Mutating a nanobody against UPF0147 protein QT00_C0002G0402

The target, UPF0147 protein QT00_C0002G0402 (possibly one domain of it): MCMQLVNNMEMDEINRLLDEINEDRTVPRNIRNLVQEAKNNLNGKQELPVRINSAISILDEVSNDSNIPIYSRTQIWNIVSMLEVMNERAKV

The starting nanobody: QVQLQESGGGLVQAGGSLRLSCAASGNISSINDMGWYRQAPGKERELVAGITRRGTTNYADSVKGRFTISRDNAKNTVYLQMNSLKPEDTAVYYCAVLAPNPSYGLFYVLYWGQGTQVTVSS

Modelled complex:
Amino acid sequence: MCMQLVNNMEMDEINRLLDEINEDRTVPRNIRNLVQEAKNNLNGKQELPVRINSAISILDEVSNDSNIPIYSRTQIWNIVSMLEVMNERAKV
Amino acid sequence: QVQLQESGGGLVQAGGSLRLSCAASGNISSINDMGWYRQAPGKERELVAGITRRGTTNYADSVKGRFTISRDNAKNTVYLQMNSLKPEDTAVYYCAVLAPNPSYGLFYVLYWGQGTQVTVSS
């Protein structure tokens, strides 16, 4: 499978996971707003590494917020891990 | 194949500190996430702390503020600094290499260490 198709499939999965957080009413609104901002940056017009690094920066800050529910913090950690792996692949 | 070697466990009095280490060897270029799990007698193995290659951490609520995970990517080693230890922290601690599982933020454990005993006496 070519790298572009693999990246698109993984990006679709990441966007779906971000949407799950955004749609979860148990997640505080300030957190949902930051997750939406990360999603917007991830799907923007910049080069892929710039988009990935921008999203990771926001999501890392979200993961440190004391008001995020435990399961959402773990979900964000999962997303950050996926983005890190994608970013490492892009450096090749 | 990745091999994990743990060290630093032992017996300590409540309120004390221990530092666990885990060195990874073998096919280390594929490792992004590492962490520590623990299993107390009669209980299920649970995640204690995890860390990504870039340093993003996740902690179990029961240890947050007392335990600190860190890593040295040059040595392929992960550490768990355990402070303010309680008898409830008594368990076998396992080093792990993880991969993300998109299903509700779970992680797969790809490789386990052998485990190191931590015993906290009252």
């Amino acid at each position: 499978m070519c790298m572009q198709l693999v990246n698109n499939m993984e990006m679709d999965e990441i966007n779906r996971l971000l949407d799950e957080i955004n749609e979860d009413r148990t997640v505080p609104r300030n957190i949902r707003n930051l997750v939406q901002e990360a999603k917007n940056n991830l799907n923007g017009k910049q080069e892929l590494p710039v988009r990935i690094n921008s999203a990771i920066s926001i999501l890392d800050e979200v993961s440190n917020d004391s008001n995020i529910p435990i399961y959402s913090r773990t979900q964000i950690w999962n997303i950050v891990s996926m983005l890190e792996v994608m970013n490492e692949r892009a450096k090749v | 194949q990745v091999q994990l070697q743990e060290s630093g466990g032992g017996l300590v009095q409540a309120g004390g500190s221990l530092r666990l280490s885990c060195a990874a060897s073998g096919n280390i270029s594929s490792i992004n996430d590492m962490g520590w799990y623990r299993q107390a007698p009669g209980k299920e193995r649970e995640l204690v702390a995890g860390i990504t290659r870039r340093g993003t951490t996740n902690y179990a609520d029961s240890v947050k503020g007392r335990f600190t995970i860190s890593r040295d990517n040059a040595k392929n080693t992960v550490y768990l600094q355990m402070n303010s230890l309680k008898p409830e922290d008594t368990a076998v601690y396992y080093c792990a290499v993880l991969a993300p599982n998109p299903s509700y933020g779970l992680f797969y454990v790809l490789y386990w260490g052998q485990g190191t005993q931590v015993t906290v006496s009252s």

The site is mostly helical. The nanobody's CDR2 lies across target W77 and E84, CDR3 runs past target N78 and M82, and CDR1 reaches target S81. Numbering is sequential along each chain, with no antibody scheme, and residues are the nanobody's unless marked as the target's. All structures and binding outcomes here are computed, not measured. Each mutant is built on the current lead, initially the starting nanobody.

Against the current lead, I51L/L106I is predicted to be far worse. I51 in CDR2 only grazes target W77, while L106 in CDR3 makes a backbone hydrogen bond with target N78. The mutant has no reliable pose, which these contacts don't explain for such conservative swaps.

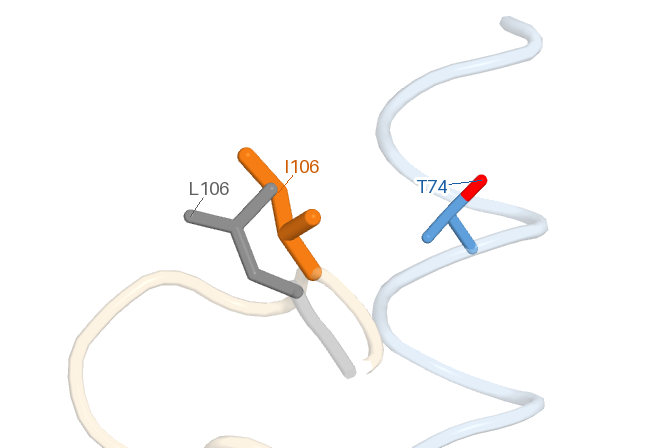
L106I near target T74, with the old side chain gray, the new one orange and target residues blue. These views use one predicted model apiece and draw its polar contacts as dashes; a bond that most other predictions lack is treated as absent in the text.

Introducing G50Y/T57Y/N101R sharply lowers predicted binding and leaves the pose uncertain. G50 and T57 sit at the edge of target W77, and N101 has a backbone hydrogen bond with target N78. All the replacements are larger, so crowding is plausible.

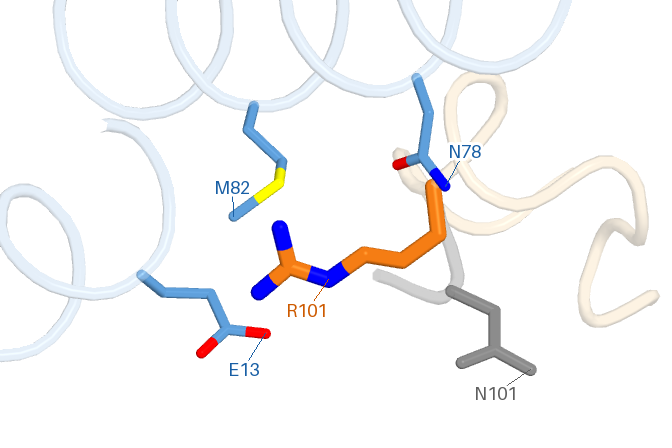
N101R overlaid on the earlier pose, with target E13, N78 and M82.

Given T52N/T56D/N58Y, the mutant is expected to fall far short of the current lead, with no dependable placement. These CDR2 residues all rest against target W77, with T52 hydrogen bonding to target E84, T56 to target D60, and N58 to target R73 and T74. An aspartate facing target D60 may be repelled, though the other mutations could matter as much.

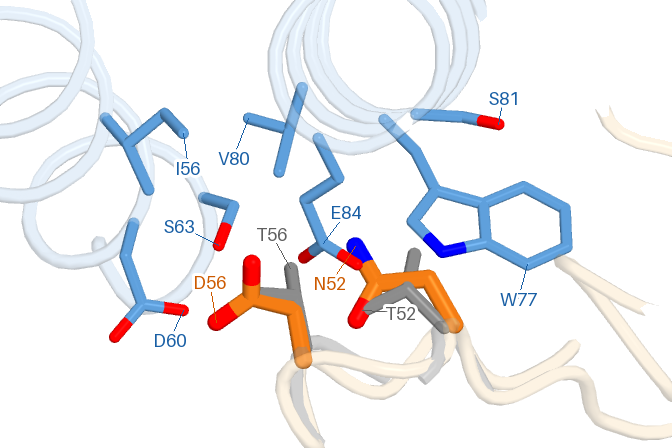
T56D and T52N on the earlier pose, with target D60, W77, S81 and E84.

With Y104R/F107W, the modelled hold on the target loosens greatly and no clear pose emerges. Y104 has no steady contact, but F107 lies against target W77, N78 and S81, where a larger indole might not fit.

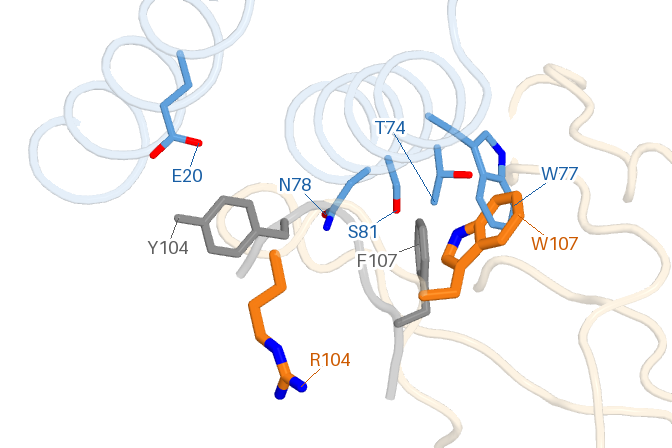
F107W and Y104R on the earlier pose, with target E20, T74, W77 and N78.

G50L/I51H/R53T is computed to be much worse than the current lead and cannot be placed reliably. It alters the residues skirting target W77, plus R53, which touches target E88 and has a backbone hydrogen bond with target E84. Removing a positive charge near those acids could hurt, as could filling the space at G50.

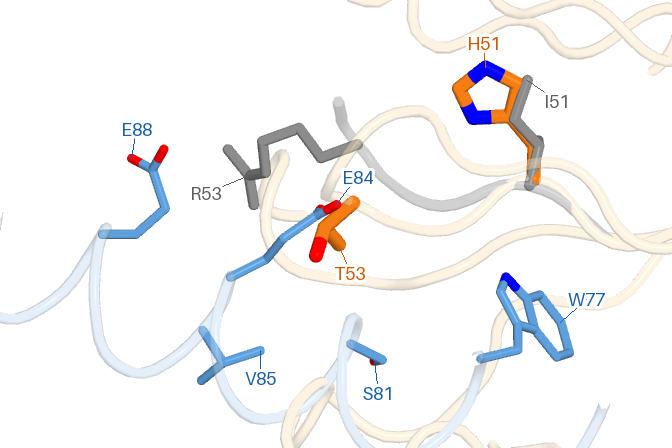
R53T and I51H on the earlier pose, with target W77, E84 and E88.

Introducing P102Y/Y104T raises predicted binding, and this mutant becomes the current lead. In CDR3, P102 touches only target E13, whereas Y102 spreads over target E10, E13 and M82 and makes a backbone hydrogen bond with target R16. Neighboring S103 gains a backbone bond to that arginine too, and T104 brushes target L17 and Q75. Replacing proline may both add surface and free the backbone, but its effect isn't separated from that of Y104T.

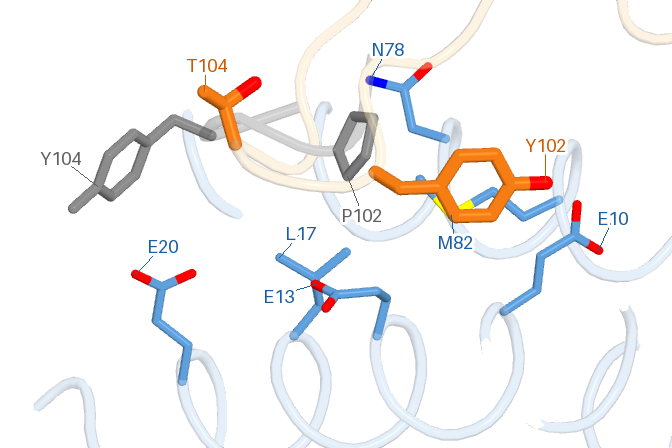
P102Y and Y104T with target E10, E13, L17 and M82.

Given I51Q/T104R, binding is expected to fall well below the current lead's, and the pose is unresolved. I51 makes only glancing contact with target W77, as does T104 with target L17 and Q75. That explains little, although a polar residue at 51 might disturb the nanobody's own packing.

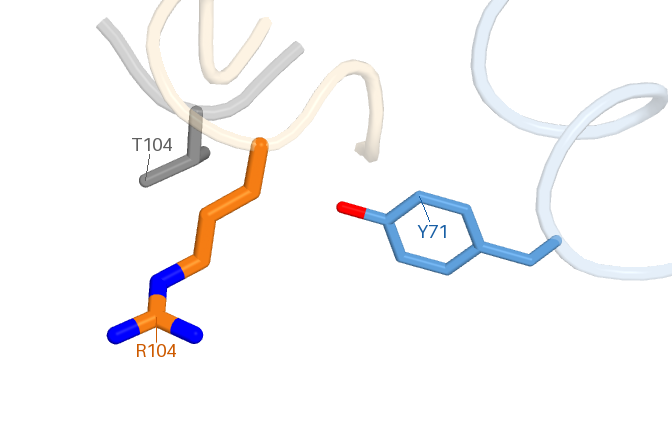
T104R on the earlier pose, beside target Y71.

With T52K/T57S, the predicted grip weakens severely, leaving no trustworthy pose. T57 is peripheral, but T52 nestles among target W77, S81 and E84 and hydrogen bonds to the glutamate. Lysine has a complementary charge, yet may be too long for that space.

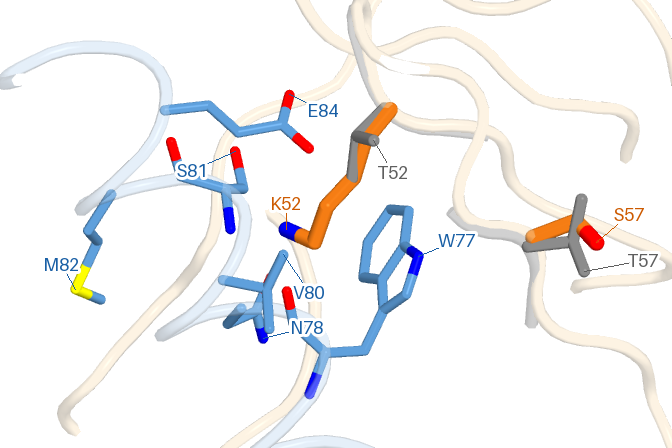
T52K and T57S on the earlier pose, with target W77, S81 and E84.

Compared with the current lead, R53S/R54A/F107P is predicted to be far worse, with no settled binding mode. Both arginines have backbone hydrogen bonds with target E84, R54 also bonds to target N53, and F107 now rests on target T74, W77 and N78. Either lost charge in CDR2 or a reshaped CDR3 could be responsible.

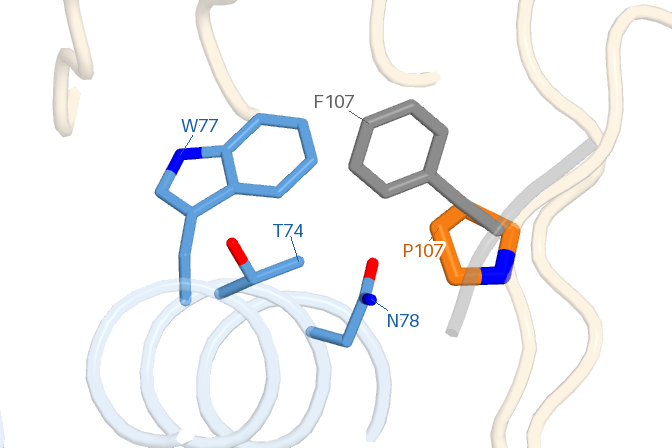
F107P on the earlier pose, with target T74, W77 and N78.

Introducing D33N/A99E/F107P improves predicted binding, and all three mutations carry forward. In CDR1, N33 keeps the aspartate's contact with target W77 and its hydrogen bond to target S81. E99 just reaches target N78, where alanine has no steady contact, P107 covers the same residues as phenylalanine, and N58 regains its hydrogen bond to target T74. No single mutation can take the credit. Still, proline is tolerated here, which points to the arginine mutations as the previous mutant's likelier problem.

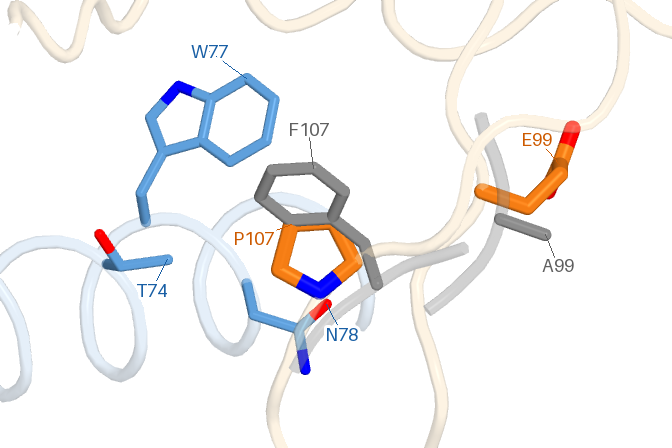
F107P and A99E with target T74, W77 and N78.

Given I51P/Y102T, the mutant is expected to trail the new lead badly, and its placement is uncertain. I51 hardly meets target W77, but proline could distort the strand entering CDR2. Threonine also offers less surface than Y102, which here spans target E10, E13, I14 and M82.

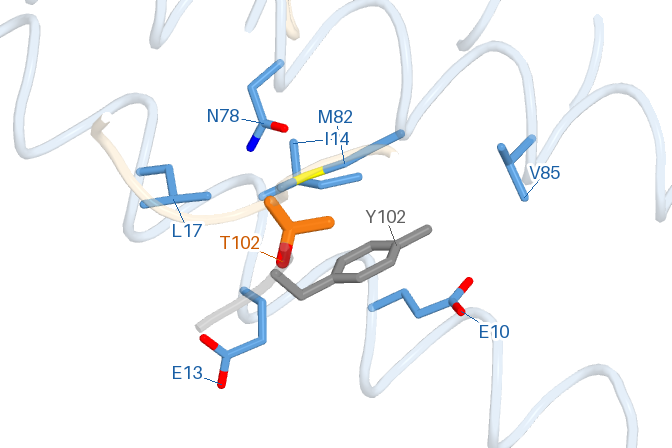
Y102T on the earlier pose, with target E10, E13, I14 and M82.

With N58E/P107G, the computed hold becomes much looser, without a convincing pose. N58 bonds to target T74 and leans on target W77, while P107 contacts both and target N78. Glutamate brings extra length and charge, and glycine removes the ring and its rigidity, so this patch may suffer from both sides.

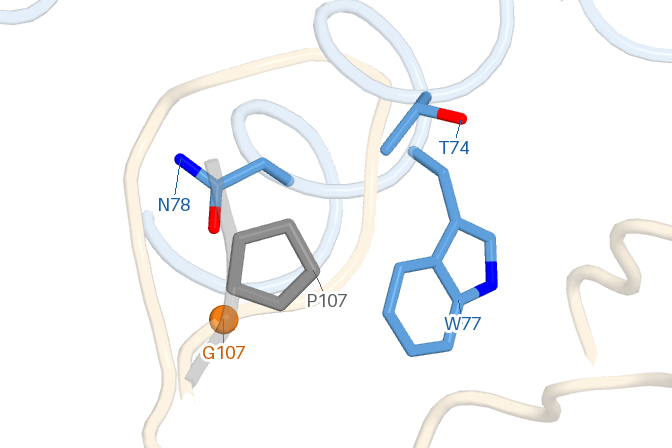
P107G on the earlier pose, with target T74, W77 and N78.

L106F/L110I is predicted to be better than the current lead and replaces it. L106 touches target Y71, and F106 extends that contact to target T74 and Q75. Position 110 has no steady contact before or after, so the broader aromatic face is the likelier cause. The gain comes despite N32 losing contact with target V85, and Y102 with target I14.

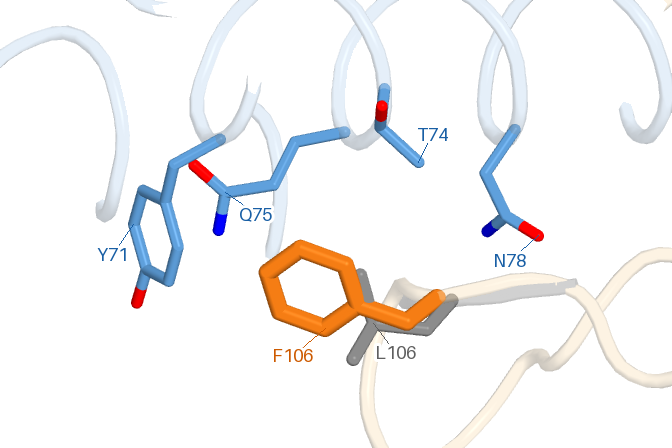
L106F with target Y71, T74, Q75 and N78.

Introducing Y102Q/S103Y leaves predicted binding about the same, so the current lead stays. Q102 gives up target E10 but retains target E13 and M82, both positions keep their backbone hydrogen bonds with target R16, and N32 meets target V85 again. This suggests that reach and backbone placement matter more at 102 than an aromatic ring.

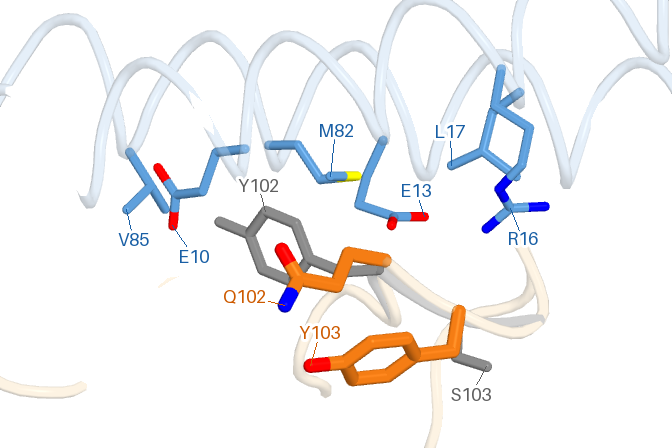
Y102Q and S103Y with target E10, E13, R16 and M82.

Given P100D/P107S, the mutant is expected to bind far less well than the current lead. P100 sits against target S81 and M82, and D100 hydrogen bonds to the former while still touching the latter. S107 trades proline's packing for hydrogen bonds to target N78. Elsewhere, T56 switches its bond from target D60 to target E84, R53 and N58 lose theirs to target E84 and T74 respectively, and Y102 recovers target I14. The new polar contacts apparently don't repay the lost packing and rigidity.

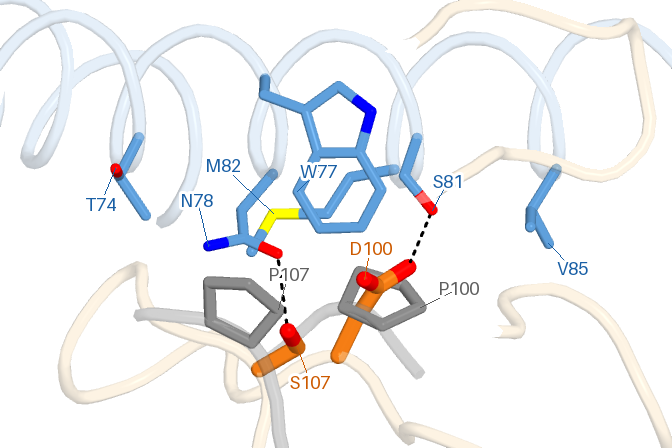
P100D and P107S with target W77, N78, S81 and M82.

With N33K/T52H/R54K, the modelled hold slackens drastically and no pose is well supported. In the current lead, N33, T52 and R54 hydrogen bond to target S81, E84 and N53 respectively. Larger residues at 33 and 52 may crowd target W77, and lysine may not reproduce arginine's bonding geometry.

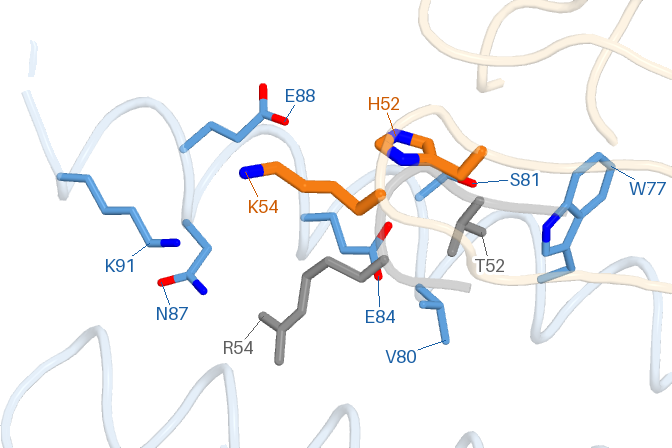
T52H and R54K with target W77, S81, E84 and N87.

Relative to the current lead, R54V/F106L is computed to be far worse. V54 still touches target E84 but loses the backbone bond there and the hydrogen bond to target N53. L106 keeps target Y71 and T74 but no longer reaches target Q75, while N58 gains a bond to target R73. Since earlier leads manage with leucine at 106, losing R54 probably contributes substantially.

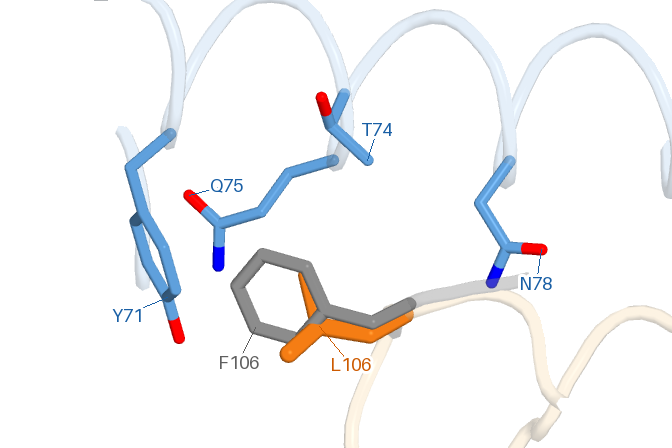
F106L with target Y71, T74, Q75 and N78.

Introducing G50Y/F106N greatly reduces predicted binding and moves the nanobody to a different pose. Position 50 leaves the edge of target W77 to contact target M9, and N106 has no steady partner in place of target Y71, T74 and Q75. Added bulk at 50 and the missing ring at 106 could each disfavor the original arrangement.

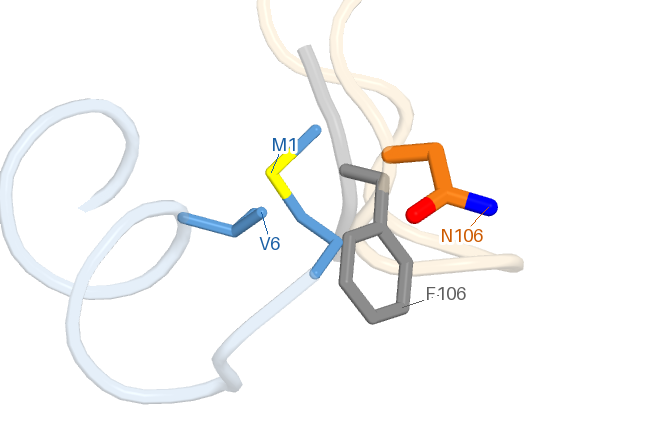
F106N with the old binder overlaid on the new pose, showing target M1 and V6.

The best design overall carries D33N/A99E/P102Y/Y104T/L106F/F107P/L110I and is predicted to bind far better than the start, with a confidently modelled interface.

Its sequence: QVQLQESGGGLVQAGGSLRLSCAASGNISSINNMGWYRQAPGKERELVAGITRRGTTNYADSVKGRFTISRDNAKNTVYLQMNSLKPEDTAVYYCAVLEPNYSTGFPYVIYWGQGTQVTVSS

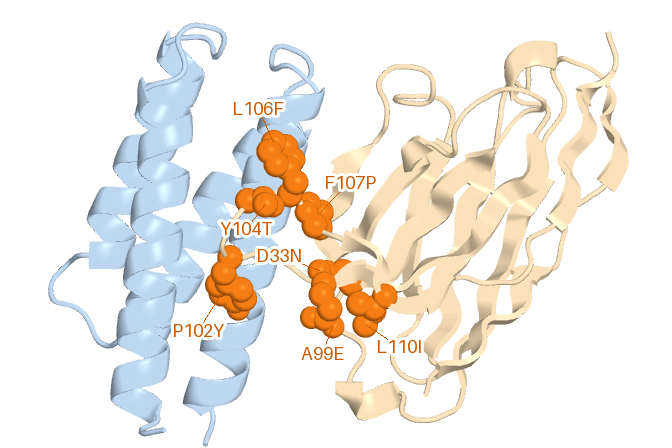
The whole final complex, with the target pale blue, the nanobody pale orange and side chains that differ from the start as orange spheres.

For this target, the predictions favor compact polar side chains around target W77: N33 bonding to target S81, T52 to target E84, T56 to target D60 and N58 to target T74. They also favor keeping R53 and R54 beside target E84, with R54 reaching target N53. Framework D61 adds a salt bridge to target R73, though no mutant tests it.

In CDR3, they favor proline at 100 against target S81 and M82, a residue as long as tyrosine or glutamine at 102 across target E13 and M82, and backbone hydrogen bonding with target R16 and N78. Phenylalanine appears to suit 106, over target Y71, T74 and Q75, and a nonpolar ring such as proline suits 107, against target T74, W77 and N78.

The predictions argue against bulk at 50 or 52, replacing I51, acids at 56 or 58, losing R54, and trading the prolines at 100 and 107 for polar or flexible residues. Every mutant that alters CDR2 is predicted to be far worse, but mutations always come in groups, so each position's preference remains an inference.